# Fitting an antibody Fv to a helical patch on a DUF4031 protein

The site on this DUF4031 domain-containing protein from Pseudomonadota posed a problem of mixed chemistry. Methionine, leucine and alanine lay on a largely helical surface alongside lysine, arginine and asparagine, so a binder had to cover nonpolar side chains without stranding the polar groups beside them.

Target sequence: MTVYVDNEQIQWRGKLWCHMVADTLPELHEFAQKLGLRRSWFQDHGQYWHYDITVSKRNMALALGAVPGDKRTIVTCAKKLKEEN

Starting Fv: VH: QVQLQQSGAELARPGASVKLSCKASGYTSTFYLDQWLKQRPGQGLEWIGAIVDVLDEIKFTQKFKDKATLTADKSSTTAYMQLSSLASEDSAVYYCARLFLNDDFRAYWGQGTTLTVSS VL: QAVVTQESALTTSPGETVTLTCRSSTGDADFMALLNWVQEKPDHLFTGLIGGTSPDSPGVPARFSGSLIGDKAALIITGAQTEDEAIYFCALLQNLRFVFGGGTKLTVL

Modelled complex:
């Protein structure tokens, strides 16, 4: 299982946000649950399927085995998640 | 204030098993990560494995995969490590260290448990 | 596997400010927020000092603080005391595992 997180730190509503994707949708949703994310927060309305996570949740993800992902990895995974589901 | 109390010293014979414990007090969160470490005389700390009990996540160094078993009791916030097929190289001081995953990741350390394996 | 590098030894005097540093071989700044500073005193007494991104920790003397300086983590002891003579480890948390540096022996003369 490989879960990737970026480090974009996009300012929104007083918090800094990053993206989380994975090789498969089951892996992504299972890992999101471990972080305490709600399934309804999953972003599936465009070409890039992902979760948005705060920097605090990103740190927790890294502690639990998520891997830092560069932009190419994040975009590739996000598109593949849609294409295969 | 968080405190980790480890079980008392153990004396064992080769081939036996031992179960070491690590009990937390002063904190009730169940979202924590326990580290287990080994220190032989004159050597640095050696990582054995880790457990996040609430998530059923367990990881070991390959060396300890068949030597150690990690479990926990959520009702008492106590973590356990069982060591099997004991041999002289298992004689060491064993530590637990606990981090809280929804906090600042500061580790709290137990005082260590000395295990002596002798014939 | 990441290798964590620390100074092998440092000497200071009571009242002085001393800075211990810690660097990962991967240069992976993403994991520095998960770094721990740990003090080992005689008879194998380990005490966690600083964790994560916190500059201080409850129950730890205020003279101890953590910082990120470029690609290094730093433990700063402001006004060192003789009882601070110890071995200091940095431990990087990656995928459930602590990866320890070799430790810095701090002598306070």
């Amino acid at each position: 299982m490989t879960v990737y997180v970026d480090n974009e730190q996009i300012q929104w509503r007083g918090k800094l946000w990053c993206h989380m994707v994975a090789d498969t949708l089951p892996e992504l949703h299972e890992f999101a649950q471990k972080l305490g994310l709600r399934r309804s927060w999953f972003q599936d309305h465009g070409q890039y399927w992902h979760y948005d996570i705060t920097v605090s949740k990103r740190n927790m993800a890294l502690a639990l085995g998520a891997v830092p992902g560069d932009k190419r990895t994040i975009v590739t995974c996000a598109k593949k998640l849609k294409e295969e589901n | 204030q968080v405190q980790l109390q480890q079980s008392g010293a153990e004396l064992a014979r080769p081939g036996a098993s031992v179960k070491l414990s690590c009990k937390a007090s002063g904190y009730t969160s169940t979202f924590y990560l326990d580290q287990w470490l080994k220190q032989r005389p004159g050597q640095g700390l050696e990582w054995i494995g880790a457990i996040v009990d609430v998530l059923d996540e367990i990881k070991f160094t390959q060396k300890f995969k068949d030597k150690a078993t990690l479990t926990a009791d959520k009702s008492s916030t106590t973590a356990y490590m069982q060591l099997s097929s004991l041999a002289s190289e298992d004689s060491a001081v064993y530590y637990c260290a606990r981090l809280f995953l929804n906090d600042d990741f500061r580790a709290y350390w137990g005082q260590g448990t000395t295990l002596t394996v002798s014939s | 596997q990441a290798v964590v590098t620390q100074e092998s030894a440092l000497t200071t005097s009571p009242g002085e400010t001393v800075t211990l540093t810690c660097r990962s071989s991967t240069g992976d700044a993403d994991f520095m927020a998960l770094l721990n500073w740990v003090q080992e005193k005689p008879d194998h007494l380990f005490t966690g000092l600083i964790g994560g991104t916190s500059p201080d920790s409850p129950g730890v003397p205020a003279r101890f603080s953590g910082s990120l300086i470029g690609d290094k983590a730093a433990l700063i002891i402001t006004g060192a005391q003789t009882e601070d003579e110890a071995i200091y480890f940095c431990a990087l948390l990656q995928n459930l595992r602590f990866v320890f540096g070799g430790g810095t022996k701090l002598t306070v003369l």

All structures were computed, and the effects on binding were predicted from those models rather than measured. Binder residues carry H: or L: for the heavy or light chain, and target residues have no prefix. Numbering is sequential along each chain, not by an antibody scheme. Each design was built on, and compared with, the best so far, called the template.

## 1. H:F31L, H:F105Y and L:S57T

These substitutions were predicted to be roughly neutral. H:Leu31 in CDR-H1 covered Met60 as phenylalanine had, and H:Tyr105 in CDR-H3 stayed against Asn59. H:Leu101 also settled onto Met60, while L:57 had no lasting contact in either form. Covering Met60 apparently did not require an aromatic ring.

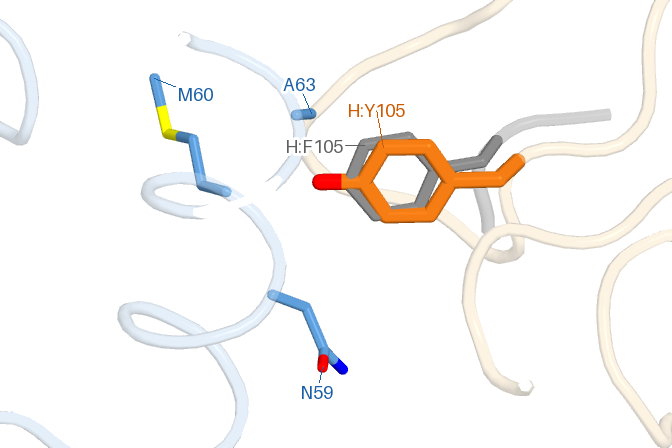
H:F105Y near Asn59, Met60 and Ala63, with the old side chain gray, the new one orange and target residues blue. Dashes in these pictures mark polar contacts in a single prediction; a bond that most other predictions lack is treated as absent in the text.

## 2. L:D30E, L:A33P and L:S57I

The predicted effect was about neutral. In CDR-L1, the longer L:Glu30 preserved the salt bridge to Arg58 and the contact with Pro68, suggesting that either acid could serve. L:Pro33 sat more firmly against Asn59 than alanine had, L:57 remained uninvolved, and L:Asn95 gained a backbone hydrogen bond to Ala63. The added contacts brought no net advantage.

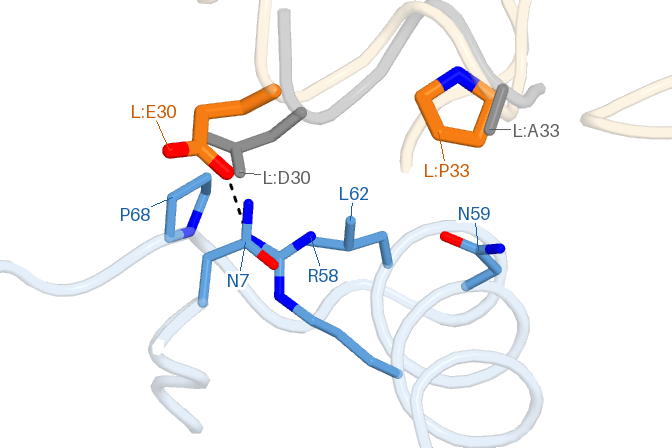
L:D30E and L:A33P with Arg58, Asn59 and Pro68.

## 3. H:F31Y, H:F105S and L:A33Y

This combination was predicted to be deleterious. The Fv could not be placed reliably, so its new contacts were unknown. Serine removed the ring that had rested on Asn59, while the tyrosines added a hydroxyl near Met60 and bulk near Asn59. Any of these could have contributed.

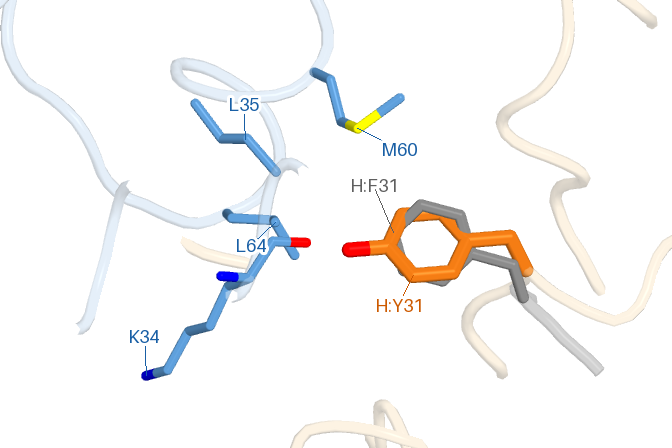
H:F31Y laid onto the template's pose, near Lys34, Met60 and Leu64.

## 4. H:L55I, H:F105L and L:F31W

Together these were predicted to be essentially neutral. H:Ile55 in CDR-H2 retained Lys34 and Leu64, and L:Trp31 spanned Leu62 and Pro68 like the smaller ring before it. H:Leu105 only grazed Asn59, which L:Leu34 also released, but a new backbone bond from L:Asn95 to Ala63 may have compensated.

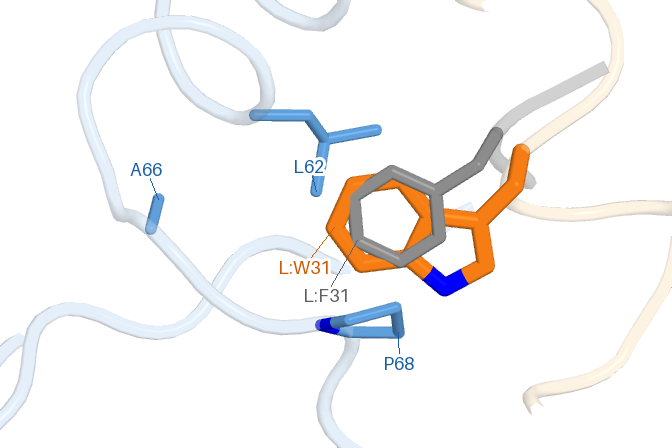
L:F31W beside Leu62, Ala66 and Pro68.

## 5. H:L99V, L:D30E and L:F31L

The prediction was close to neutral. L:Leu31 kept Leu62 but lost the ring's reach to Pro68. Possibly offsetting that, L:Glu30 lay against Asn7 and Arg58 with the salt bridge intact, and L:Asn95 gained backbone bonds to Leu62 and Ala63. Neither residue at H:99 engaged the target consistently.

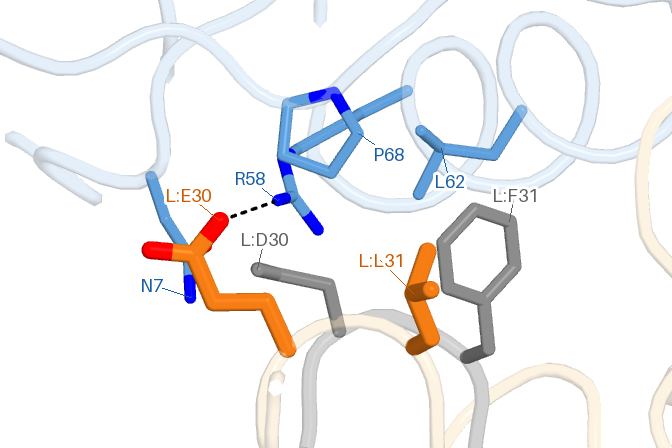
L:D30E and L:F31L with Asn7, Arg58, Leu62 and Pro68.

## 6. H:F31V, H:L101F and L:N95Q

This design was predicted to be strongly deleterious, and no dependable binding geometry emerged. In the template, H:Phe31 covered Met60, H:Leu101 skimmed Met60, Ala63 and Leu64, and L:Asn95 in CDR-L3 met Gly65. Shrinking one neighbour of Met60 while enlarging another may have spoiled the fit, as might lengthening the amide beside Gly65.

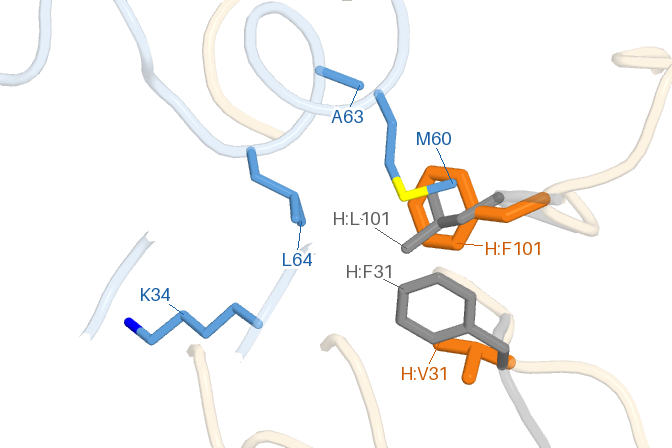
H:L101F and H:F31V superimposed on the template's pose, near Met60, Ala63 and Leu64.

## 7. H:F31Y, H:L55F and H:F105I

A deleterious effect was predicted. H:Tyr31 stayed on Met60 and added a hydrogen bond to the Lys34 backbone. However, H:Phe55 held Lys34 without Leu64, and H:Ile105 lost Asn59. The new bond apparently could not make up for the lost packing.

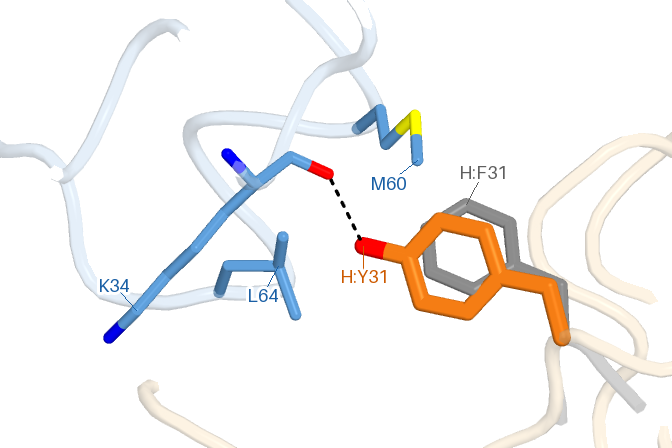
H:F31Y with Lys34, Met60 and Leu64.

## 8. H:L55I, H:N102F and L:L34M

These were predicted to be strongly deleterious, and the modelled complex was too uncertain to interpret. H:L55I had been tolerated in design 4, which cast more suspicion on the others. H:N102F put a large ring where asparagine had brushed Met60, and L:L34M replaced a leucine fitted against Asn59, Leu62 and Ala63.

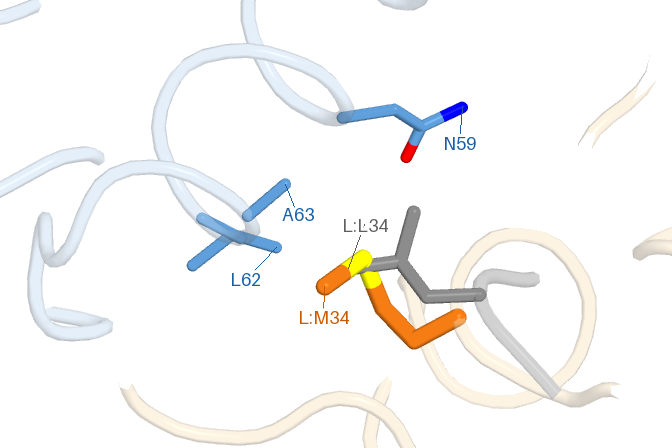
L:L34M laid onto the template's pose, beside Asn59, Leu62 and Ala63.

## 9. H:F31Y, H:L55P and L:L93F

The predicted outcome was strongly deleterious, with no trustworthy placement of the Fv. Proline might have distorted the loop where H:Leu55 met Lys34 and Leu64, and phenylalanine might have crowded Ala63 where L:Leu93 had fitted. The role of tyrosine near Met60 could not be separated out.

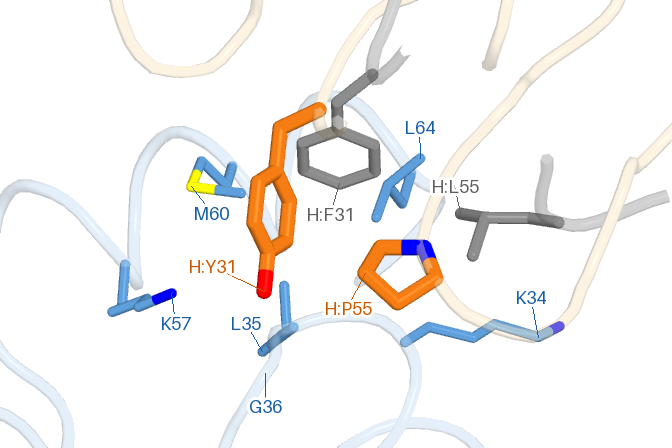
H:F31Y and H:L55P near Lys34, Met60 and Leu64.

## 10. H:F31N, L:N95F and L:L96M

This set was predicted to be deleterious. The small, polar H:Asn31 scarcely reached Met60, a plausible cost even though H:Leu101 gained contact there. L:Phe95 kept Gly65 and added Val67, while L:Met96 preserved leucine's contact with Leu64 and its backbone bond to Ala63.

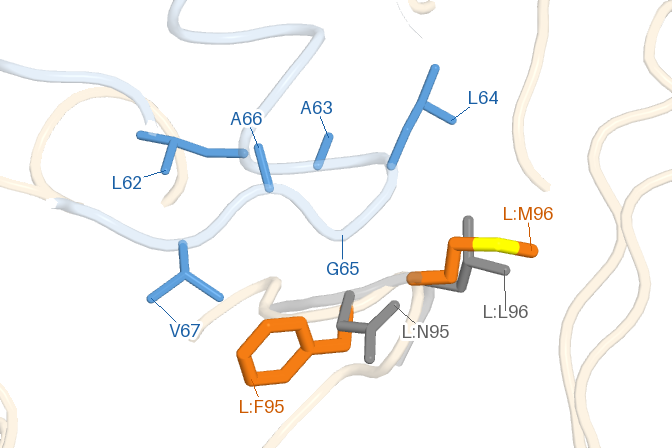
L:N95F and L:L96M along Ala63, Leu64, Gly65 and Val67.

## 11. H:E57P, H:F105D and L:L96F

A strongly deleterious result was predicted, and the new contacts could not be assigned. Proline removed the CDR-H2 acid that had paired with Lys34, aspartate replaced the ring on Asn59 with a charge, and phenylalanine enlarged the residue on Leu64. Each was a possible liability.

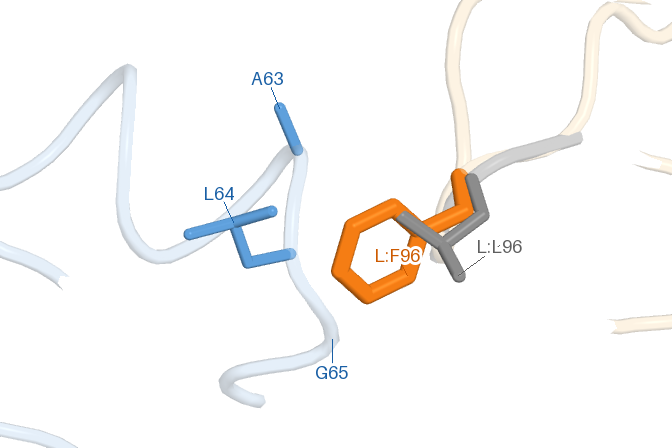
L:L96F superimposed on the template's pose, with Ala63, Leu64 and Gly65.

## 12. H:E57K, L:A33T and L:N95V

These substitutions were predicted to be deleterious. Charge reversal at H:57 removed both the salt bridge and the packing with Lys34. L:Val95 made only glancing contact with Gly65 and Val67, and L:Leu96 lost its backbone bond to Ala63. Those losses seemed to outweigh new hydrogen bonds from L:Thr33 to Asn59 and from the H:Val54 backbone to Lys34, plus wider packing by H:Phe31.

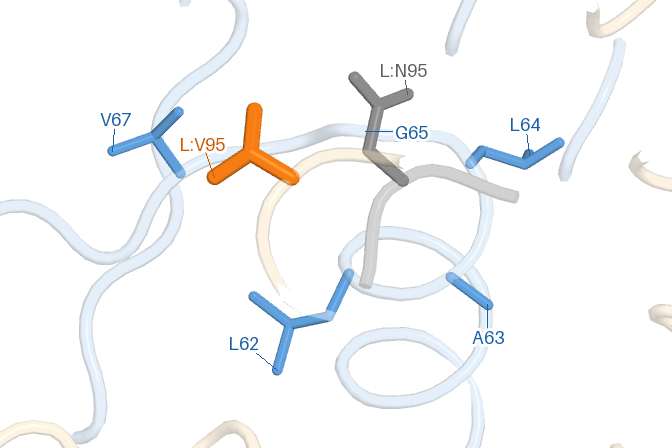
L:N95V near Ala63, Gly65 and Val67.

## 13. H:L99I, H:F105Y and L:L96M

This design was predicted to be beneficial and became the template. H:Tyr105 exchanged packing on Asn59 for a hydrogen bond to the Met60 backbone, which phenylalanine's side chain could not make. L:Met96 retained the Ala63 bond and Leu64 contact, and H:99 still had no stable target partner. The hydroxyl offered a tempting explanation, but H:F105Y had formed no such bond in the neutral design 1, so its value may have depended on the accompanying substitutions.

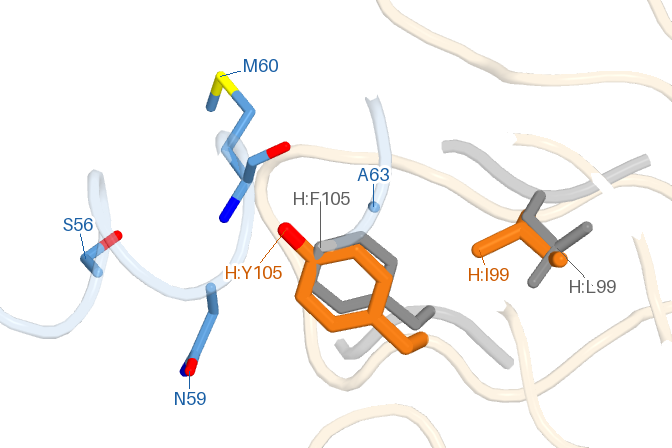
H:F105Y and H:L99I with Asn59, Met60 and Ala63.

## 14. H:F31L, H:E57L and L:Q94L

A beneficial effect was predicted, and all three were carried forward. H:Leu57 gave up the salt bridge but lay against both Lys34 and Leu64. Lysine's hydrocarbon stem can accept a nonpolar partner, and exposed salt bridges often contribute little, which may explain the trade.

H:Leu31 kept Met60, joined by H:Leu101, and L:Leu94 brushed Leu62 and Ala63, where glutamine had made no lasting contact. The H:Leu55 backbone gained a hydrogen bond to Lys34, and that of L:Asn95 gained one to Leu62. Meanwhile H:Leu55 released Leu64, and L:Leu34 released Ala63.

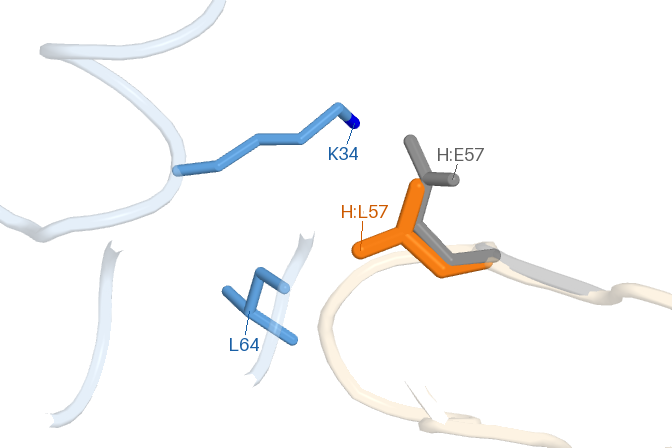
H:E57L beside Lys34 and Leu64.

## 15. L:A33E, L:L34I and L:N95L

The combination was predicted to be strongly deleterious. L:Leu95 still met Gly65 but lost the backbone bonds to Leu62 and Ala63, suggesting that asparagine had supported the loop shape needed for them. L:Glu33 remained marginal at Asn59. Neither the added Ala63 contact of L:Ile34 nor the return of H:Tyr105 to Asn59 rescued the design.

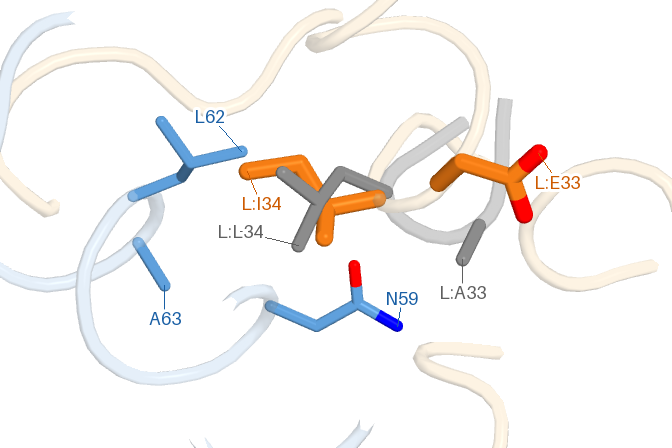
L:L34I and L:A33E with Asn59, Leu62 and Ala63.

## 16. H:L31T, H:L57N and L:L94Y

Replacing these leucines was predicted to be strongly deleterious. H:Thr31 still reached Met60, but H:Asn57 lost Leu64 and hardly met Lys34, and L:Tyr94 found no steady partner. The backbone bonds of H:Leu55 and L:Asn95 also disappeared. Despite added packing elsewhere on Asn59 and Ala63, both loops appeared less well seated.

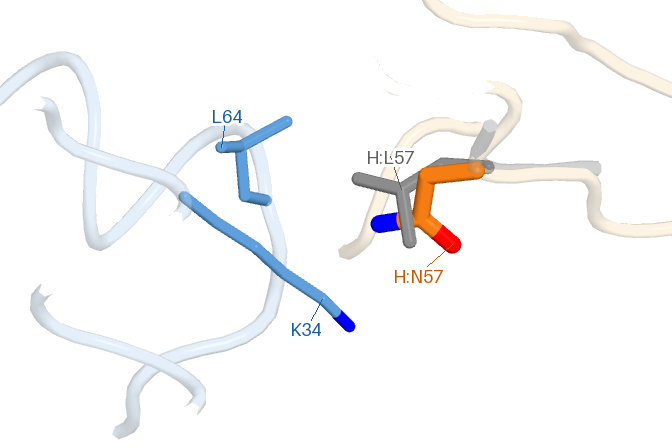
H:L57N near Lys34 and Leu64.

## 17. L:A29V, L:D30E and L:F98L

These were predicted to be beneficial and entered the template. L:Glu30 kept aspartate's hydrogen bond to Asn7, salt bridge to Arg58 and packing against Arg58 and Pro68, though not its backbone bond to Arg58. L:Val29 lost a faint contact with Asn7, L:98 stayed off the target, and H:Tyr105 regained Asn59. The contacts did not clearly explain the gain, particularly as L:D30E had also appeared in neutral designs.

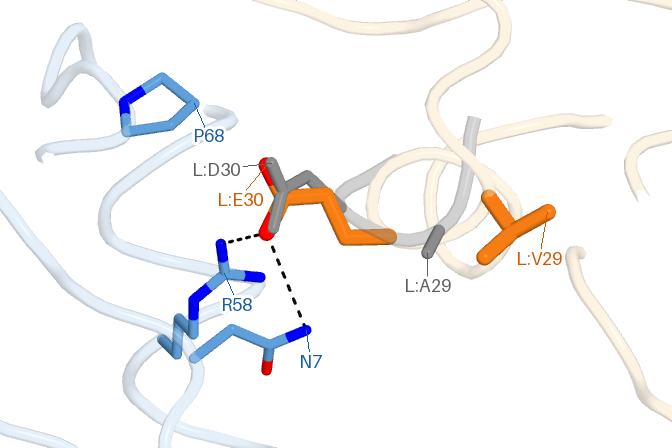
L:D30E and L:A29V with Asn7, Arg58 and Pro68.

## 18. H:L55V, L:F31T and L:L34F

The prediction was strongly deleterious. H:Val55 and L:Phe34 maintained their predecessors' contacts, but L:Thr31 lost both Leu62 and Pro68. Packing also lapsed between L:Glu30 and Arg58, L:Leu93 and Ala63, and L:Leu94 and Leu62. Removing one ring and adding another nearby may have unsettled the light chain's fit.

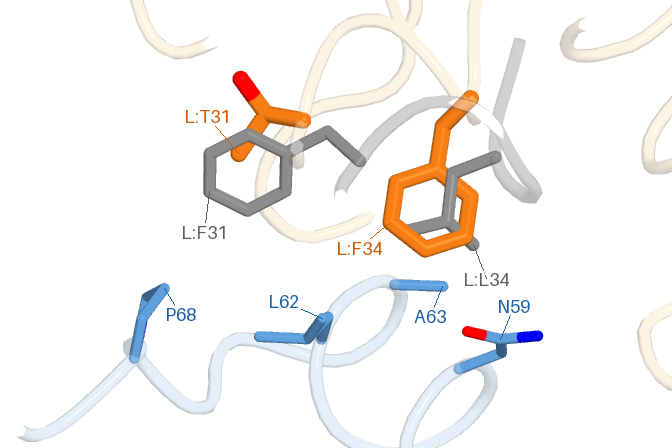
L:L34F and L:F31T near Asn59, Leu62, Ala63 and Pro68.

## What the predictions favored

Design 17 was the best overall, combining its substitutions with those of designs 13 and 14 for a large predicted improvement over the start.

Final Fv: VH: QVQLQQSGAELARPGASVKLSCKASGYTSTLYLDQWLKQRPGQGLEWIGAIVDVLDLIKFTQKFKDKATLTADKSSTTAYMQLSSLASEDSAVYYCARIFLNDDYRAYWGQGTTLTVSS VL: QAVVTQESALTTSPGETVTLTCRSSTGDVEFMALLNWVQEKPDHLFTGLIGGTSPDSPGVPARFSGSLIGDKAALIITGAQTEDEAIYFCALLLNMRLVFGGGTKLTVL

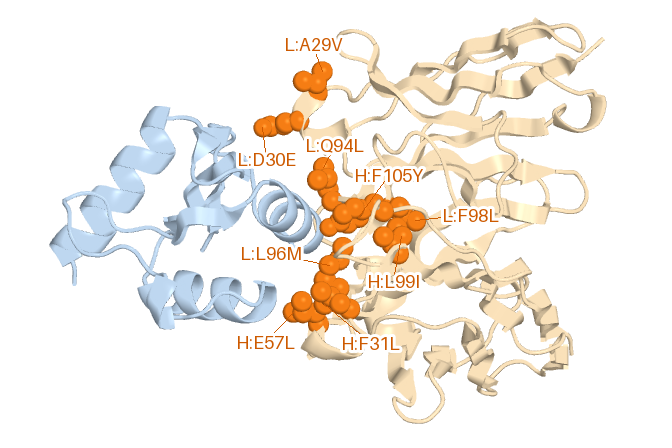
The final complex, with the target pale blue, the binder pale orange and side chains that differ from the start as orange spheres.

On the heavy chain, the predictions favored nonpolar cover: H:Leu31 and H:Leu101 on Met60, H:Leu55 on Lys34, and H:Leu57 across Lys34 and Leu64, where a salt bridge was dispensable. H:Tyr105 supplied a ring for Asn59 and a hydroxyl for the Met60 backbone.

On the light chain, they favored an acid at L:30 for Arg58 and a sizeable hydrophobe at L:31, where aromatic rings reached both Leu62 and Pro68. Leucines at L:34, L:93 and L:94, with L:Met96, covered Asn59 and Leu62 through Leu64. L:Asn95 and L:Met96 secured the end of that helix through backbone hydrogen bonds.

Because substitutions came in groups, the warnings were patterns rather than isolated effects. Every design replacing L:Leu34 or L:Asn95 was predicted to be deleterious, even with conservative changes. The predictions also disfavored designs with tyrosine or small residues at H:31, threonine at L:31, lysine or asparagine at H:57, small polar residues at H:105, or proline at H:55 or H:57.